# A helical minibinder against a Spirosoma DUF2442 protein

The target, a DUF2442 domain-containing protein from an unclassified Spirosoma, presents strands and loops where acidic side chains lie among hydrophobic ones. The chemical problem was to cover the greasy patches without stranding polar groups away from water. All structures and binding outcomes here were computed, not measured.

Target sequence: MAALPTFKGVFFQADQVGFELSDGRTILIPLSWSKPLAAATPKQRTSFEITELNVFWDELDEIIGVENLLYGRHLFL

Starting binder, 70 residues: SPELDALRKEFEELSKKYDSFTPEMKSLHTRLGEALALMEKYKNDPSMFKSFAEIATFLSKALMRKVAAQ

The predicted pose of the binder on its target:
């Protein structure tokens, strides 16, 4: 069974959030796709925790998972 | 799994207050239920089980925080 890629980094530019994955891809999505991230201050946006398969913003109650990011599966955060 | 059992008990306690939830809180509650179902589904896949346990723990904490603020 092929393993999912894992998160290696998160960054913000313009009106987008970018996710660096272990397979070498960088995925950019509009901030507007997440109401909490769109409404957040720059400090809040950069206050995240990366695990292998999830990115958590504790202050914003927001989660972006790698399966959700790539395939829209399981949870829409 | 003791971890899943503990989160299910938290979910049951939160569910007793469901009628008082705002739409945002109801969404968190639904997402928590889904994460618990996924923990059960992936009980034999340690990486995926851990991932959904992290999500469930986070959602439970977020929902409990909002309940306390009401």
């Amino acid at each position: 069974m092929a393993a999912l890629p894992t998160f290696k980094g998160v960054f913000f530019q313009a009106d987008q959030v970018g996710f660096e994955l272990s397979d070498g891809r960088t995925i950019l999505i509009p901030l507007s796709w997440s109401k909490p991230l769109a409404a957040a201050t720059p400090k809040q946006r950069t206050s995240f925790e990366i695990t292998e398969l999830n990115v958590f913003w504790d202050e914003l109650d927001e989660i972006i998972g790698v399966e959700n990011l790539l395939y829209g599966r399981h949870l829409f955060l | 799994s003791p971890e899943l059992d503990a989160l299910r008990k938290e979910f049951e306690e939160l569910s007793k207050k469901y009628d008082s939830f705002t739409p945002e809180m109801k969404s968190l509650h639904t997402r928590l239920g889904e994460a618990l179902a996924l923990m059960e589904k992936y009980k034999n896949d340690p990486s995926m089980f851990k991932s959904f346990a992290e999500i469930a723990t986070f959602l439970s904490k977020a929902l409990m925080r909002k309940v306390a603020a009401q």

The binder met the target mainly through helix 3, with some contact from helix 2. Every swap was made on the binder, and each mutant was compared with the parent, the best design up to that point.

## Helix 3 and the target's strands

Leu59Phe + Lys66Met changed a leucine resting on target Ile63 and a lysine paired with target Asp61. The mutant ranked level with the parent, which was retained. Phe59 reached target Ile63 and Leu77 while Met66 made no lasting contact, so the salt bridge was either dispensable or compensated.

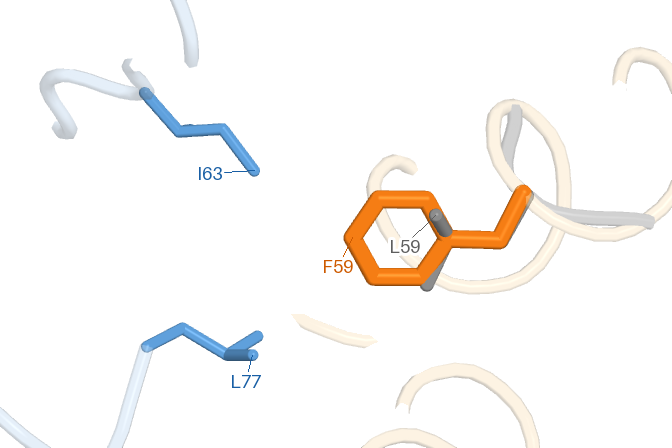
Leu59Phe near target Ile63 and Leu77, with the old side chain gray, the new one orange and target residues blue. Dashes in these pictures mark polar contacts in a single prediction; the text goes by what most predictions agree on, which may be fewer bonds.

Glu54Leu replaced a glutamate that hydrogen-bonded to target Thr51 and Asn54 and lay against Phe56. It ranked far lower. Leucine touched target Asn54 and Phe56 but could not form those hydrogen bonds, which had probably anchored the helix.

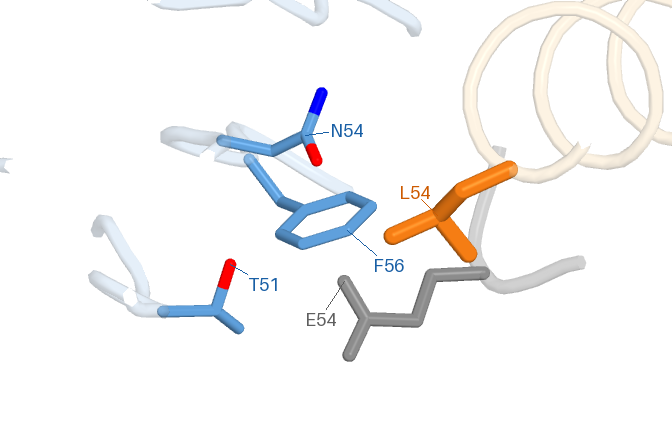
Glu54Leu beside target Thr51, Asn54 and Phe56.

Phe52Met + Lys66Gly removed a ring lying on target His74 and the lysine bridging to target Asp61. The rank hardly moved. Neither new residue held a contact, suggesting that the old ones contributed little.

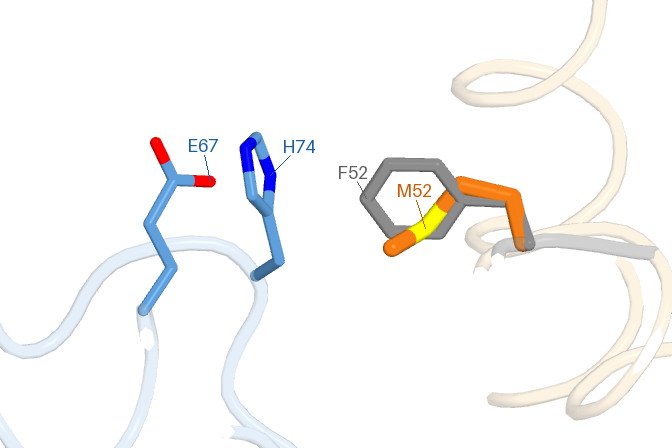
Phe52Met with target Glu67 and His74.

Glu34Ser + Ile55Thr altered a helix 2 residue with no regular partner and an isoleucine set against target Asn54, Phe56 and Ile63. This pair ranked lower. Ser34 touched target His74, and Thr55 hydrogen-bonded to target Asn54 and kept Ile63 but lost Phe56. Reduced hydrophobic cover may have been the cost, though neither swap was tested alone.

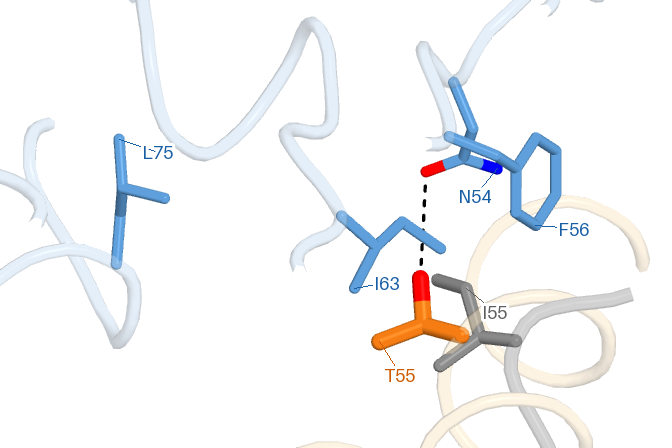
Ile55Thr among target Asn54, Phe56 and Ile63.

In Ser51Lys + Phe58Tyr, the serine had touched target Leu53 and hydrogen-bonded to Asn54, while the ring had spanned target Phe56, Trp57, Asp58, Asp61 and Ile63. The mutant ranked about the same. In a shifted pose, Lys51 paired with target Glu67 and Tyr58 hydrogen-bonded to target Asp58, perhaps offsetting lost packing.

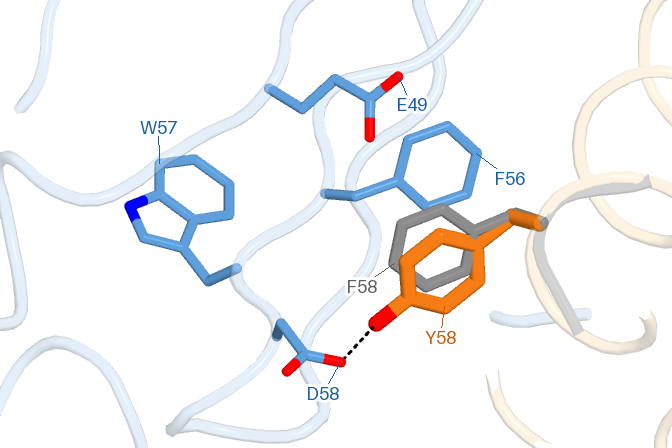
Phe58Tyr near target Phe56, Trp57 and Asp58, with the old binder overlaid on the new pose.

Leu59Met exchanged the leucine on target Ile63 for a more flexible chain, and ranked lower. Methionine still reached Ile63, but the pose moved and binder Leu38 and Phe52 left target His74. The local contact did not explain the drop.

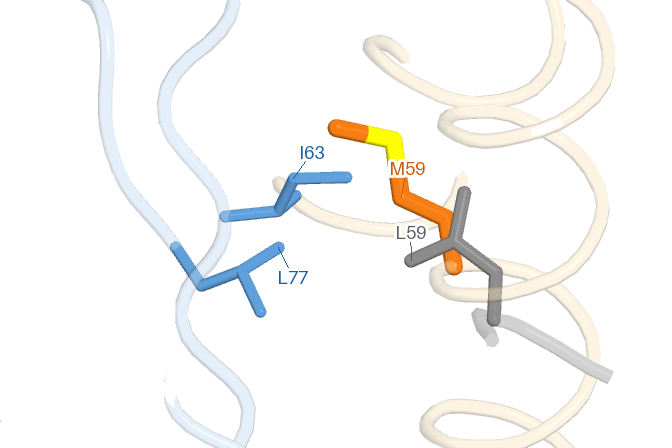
Leu59Met with target Ile63 and Leu77.

Phe52Gln put an amide in place of the ring on target His74. The ranking was essentially unchanged. Gln52 hydrogen-bonded to target Glu67 instead, so this position apparently tolerated polar chemistry.

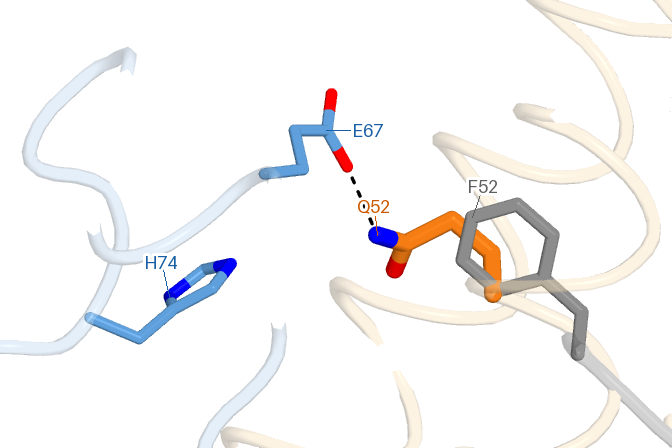
Phe52Gln near target Glu67 and His74.

Glu34Ile + Phe58Tyr changed the unengaged glutamate and the ring covering target Phe56, Ile63 and their neighbors. It ranked neither higher nor lower, leaving the starting design as parent. Ile34 met target Leu77 and Tyr58 hydrogen-bonded to target Asp58, but binder Leu59 and Lys66 lost their partners, possibly cancelling any gain.

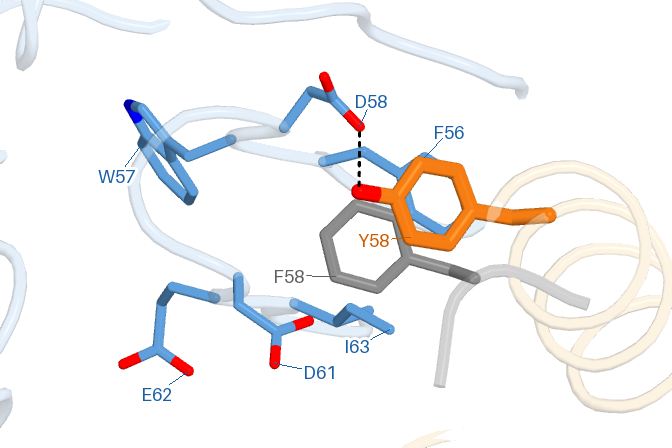
Phe58Tyr with target Phe56, Asp58 and Ile63.

## Around target Asp58, Asp61 and Ile63

Leu59Trp enlarged the side chain resting on target Ile63. It ranked higher and became the parent. Trp59 covered target Asp61 as well as Ile63, and that wider reach may have helped.

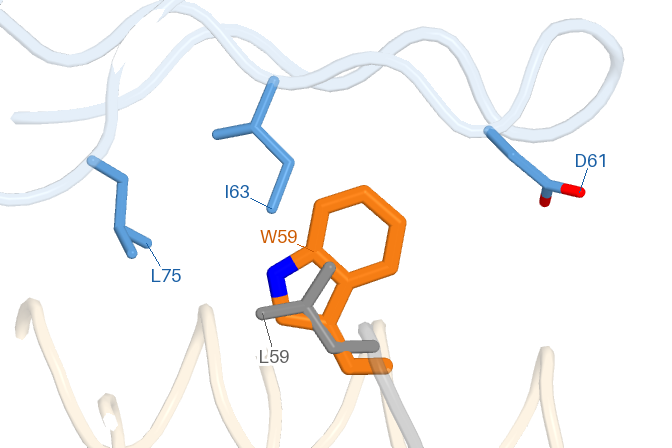
Leu59Trp beside target Asp61 and Ile63.

Phe58Asn shortened the residue that stretched from target Phe56 to Ile63. The rank fell. The pose shifted, and Asn58 touched target Phe56 and hydrogen-bonded to Asp58 but missed Ile63. A polar bond seemed a poor substitute for the ring's broad surface.

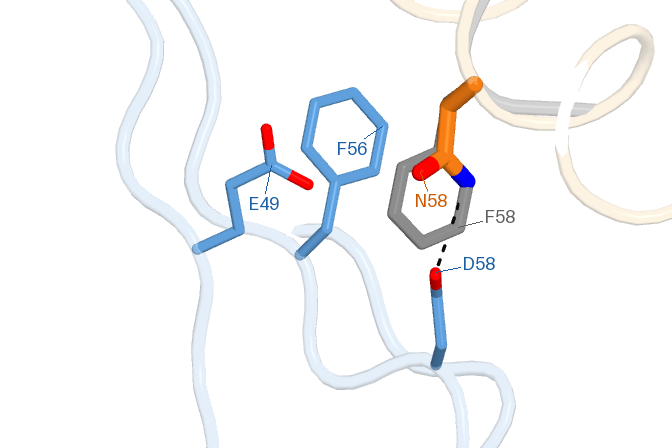
Phe58Asn near target Phe56 and Asp58, with the old binder overlaid on the new pose.

Ser27Asn + Ala62Lys replaced a serine with no stable contact and an alanine that only grazed target Asp61. Ranking higher, this mutant took over as parent. Lys62 formed salt bridges with target Asp58 and Asp61 and hydrogen-bonded to the Asp58 backbone, while Asn27 stayed unengaged. Charge complementarity was the likely benefit, although the lysine was not isolated and binder Ser47 also gained a hydrogen bond to the target Leu4 backbone.

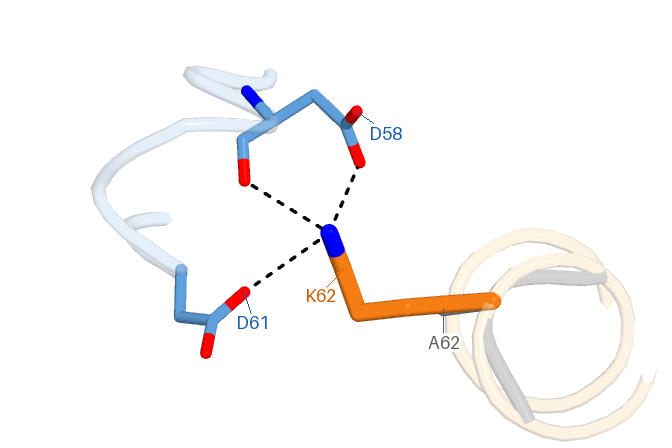
Ala62Lys facing target Asp58 and Asp61, with the old binder overlaid on the new pose.

Glu54Ala + Ile55Leu + Phe58Trp changed the glutamate bonded along target Thr51 to Asn54, the isoleucine on target Asn54 and Ile63, and the ring on target Phe56, Asp58 and Ile63. The mutant ranked far lower. No reliable pose emerged, so its contacts could not be read. Losing the glutamate's hydrogen bonds was a plausible cause, but the other swaps may have contributed.

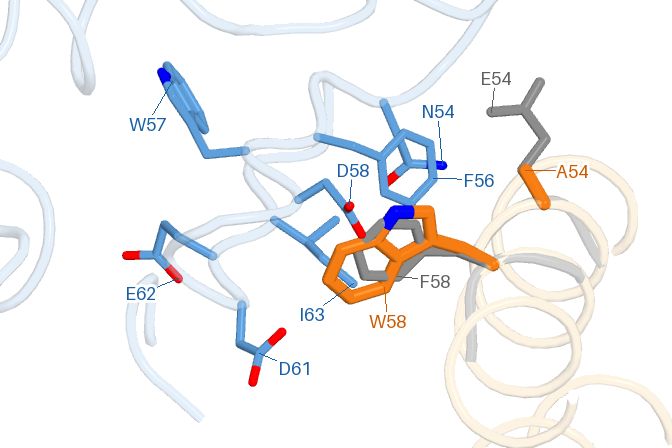
Phe58Trp and Glu54Ala near target Asn54, Phe56 and Ile63, with the mutant overlaid on the earlier design's pose.

## The target's Glu52–Leu53 loop and neighboring strands

Glu34Ile + Ser51Leu + Trp59Leu involved the free glutamate, the serine on target Leu53 and Asn54, and the tryptophan on target Asp61 and Ile63. It ranked higher and was carried forward. Ile34 settled on target Leu77, and Leu51 lay against target Leu53 while keeping the backbone hydrogen bond to Asn54. Binder Arg31 engaged target Asp61 and Leu77, whereas the restored Leu59 only brushed target Ile63. Hydrophobic packing elsewhere may have made tryptophan unnecessary, but no single swap could be credited.

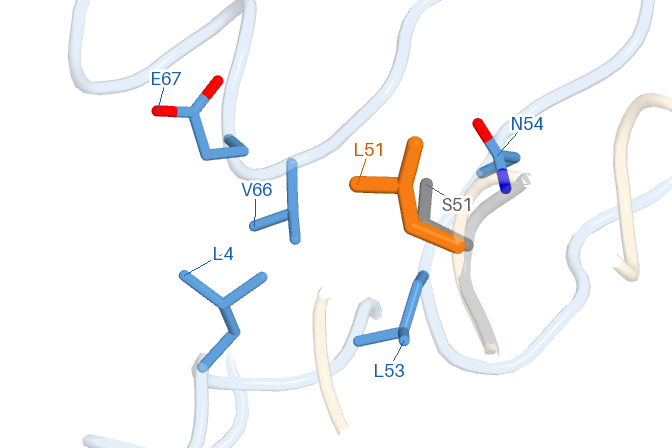
Ser51Leu among target Leu4, Leu53 and Asn54.

Asn27Glu + Lys50Glu replaced an asparagine skimming target Asp61 and a lysine that touched target Leu53 and paired with Glu52. The result ranked far below the parent. Glu27 found no partner, and Glu50 kept only target Leu53. Breaking the salt bridge and adding negative charge near an acidic surface probably both hurt.

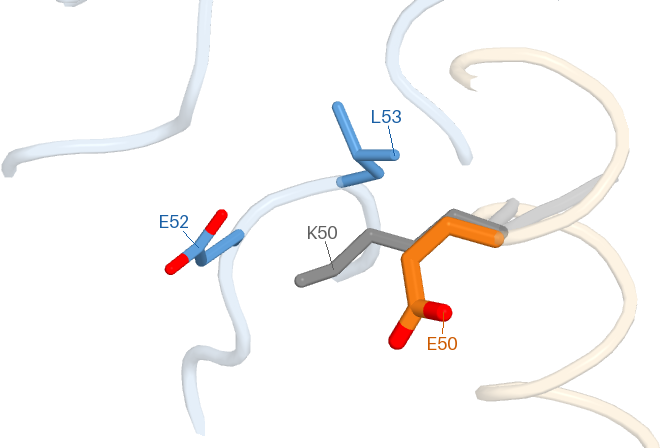
Lys50Glu beside target Glu52 and Leu53.

Leu51Ile + Phe58Tyr modified the leucine on target Leu53 and Asn54 and the ring on target Phe56, Asp58 and Ile63. It ranked lower. Those contacts survived and Tyr58 added a hydrogen bond to target Asp58, but binder Ser47 lost its bond to target Leu4. Since tyrosine had appeared in neutral mutants, suspicion fell on isoleucine, whose branching near the backbone suits helices less well.

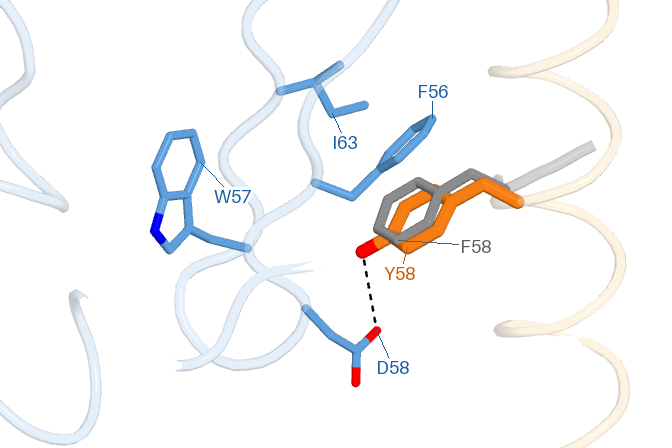
Phe58Tyr with target Phe56, Asp58 and Ile63.

Leu51Val + Phe58Trp + Lys62Val changed the same leucine and ring, plus the lysine bridging target Asp58 and Asp61. The rank dropped steeply. Val51 and Trp58 kept their predecessors' partners, but Val62 scarcely reached target Asp58, and binder Ser47 again lost its hydrogen bond. The missing salt bridges were a likely cause, perhaps compounded by valine's weak helix preference.

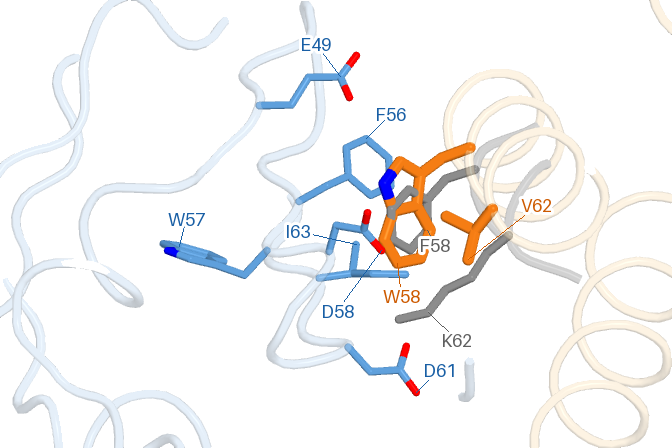
Phe58Trp and Lys62Val near target Phe56, Asp58, Asp61 and Ile63.

Phe58Val, alone, removed the ring lying across target Phe56, Asp58 and Ile63. This mutant ranked lower. Valine reached only Phe56, suggesting that hydrophobicity without size was insufficient.

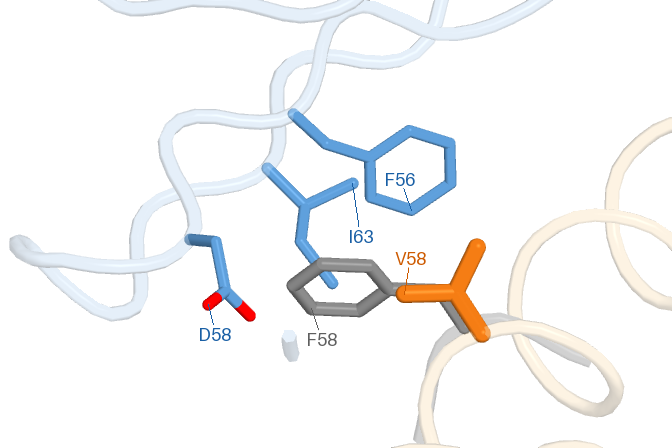
Phe58Val with target Phe56, Asp58 and Ile63.

Leu51His replaced the leucine that packed against target Leu53 and was backbone-bonded to Asn54. It ranked much lower. His51 added a hydrogen bond to target Asn54 and touched Leu75 but left Leu53, and the bond from binder Ser47 to target Leu4 disappeared. Those losses apparently outweighed the new contacts.

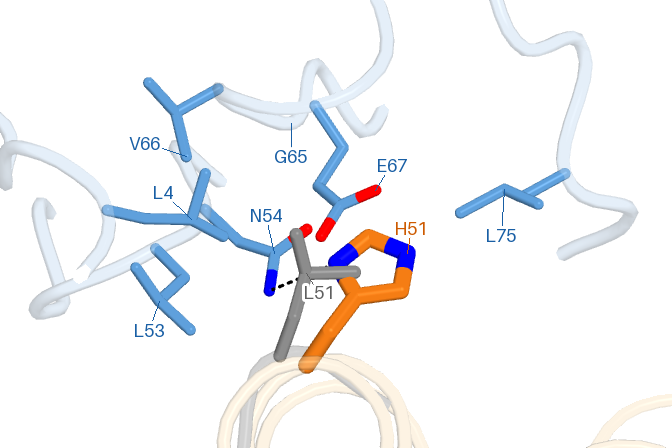
Leu51His among target Leu4, Leu53, Asn54 and Leu75.

## The interface as a whole

The best design was the Glu34Ile + Ser51Leu + Trp59Leu mutant. It ranked far higher than the start, with a confidently predicted interface. Position 59 having returned to leucine, its net changes were Ser27Asn + Glu34Ile + Ser51Leu + Ala62Lys.

Final binder: SPELDALRKEFEELSKKYDSFTPEMKNLHTRLGIALALMEKYKNDPSMFKLFAEIATFLSKKLMRKVAAQ

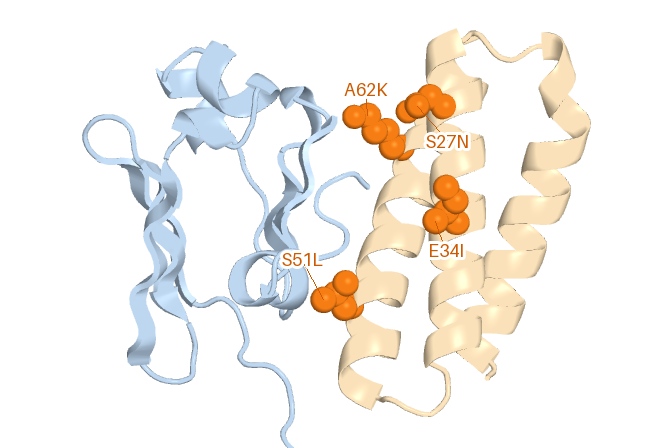
The final complex, with the target pale blue, the binder pale orange and side chains that differ from the start as orange spheres.

The predictions favored a helix with both polar and hydrophobic anchors. Binder Glu54 supplied hydrogen bonds along target Thr51 to Asn54, while Ile55 and the ring of Phe58 covered target Phe56 and Ile63. Leucine was preferred at binder position 51, against target Leu53, and Ile34 against target Leu77 was compatible with the best rank. Positive binder residues matched the target's acids: Lys50 with Glu52, Lys62 with Asp58 and Asp61, and Arg31 with Asp61. Binder positions 52 and 66 were tolerant, and position 59 depended on context.

The predictions argued against stripping the hydrogen-bonding group from binder position 54, shrinking the ring at 58 or placing histidine at 51. On weaker evidence from combined swaps, they also disfavored acids at 27 and 50, isoleucine or valine at 51, threonine at 55, tryptophan at 58 and loss of the positive charge at 62.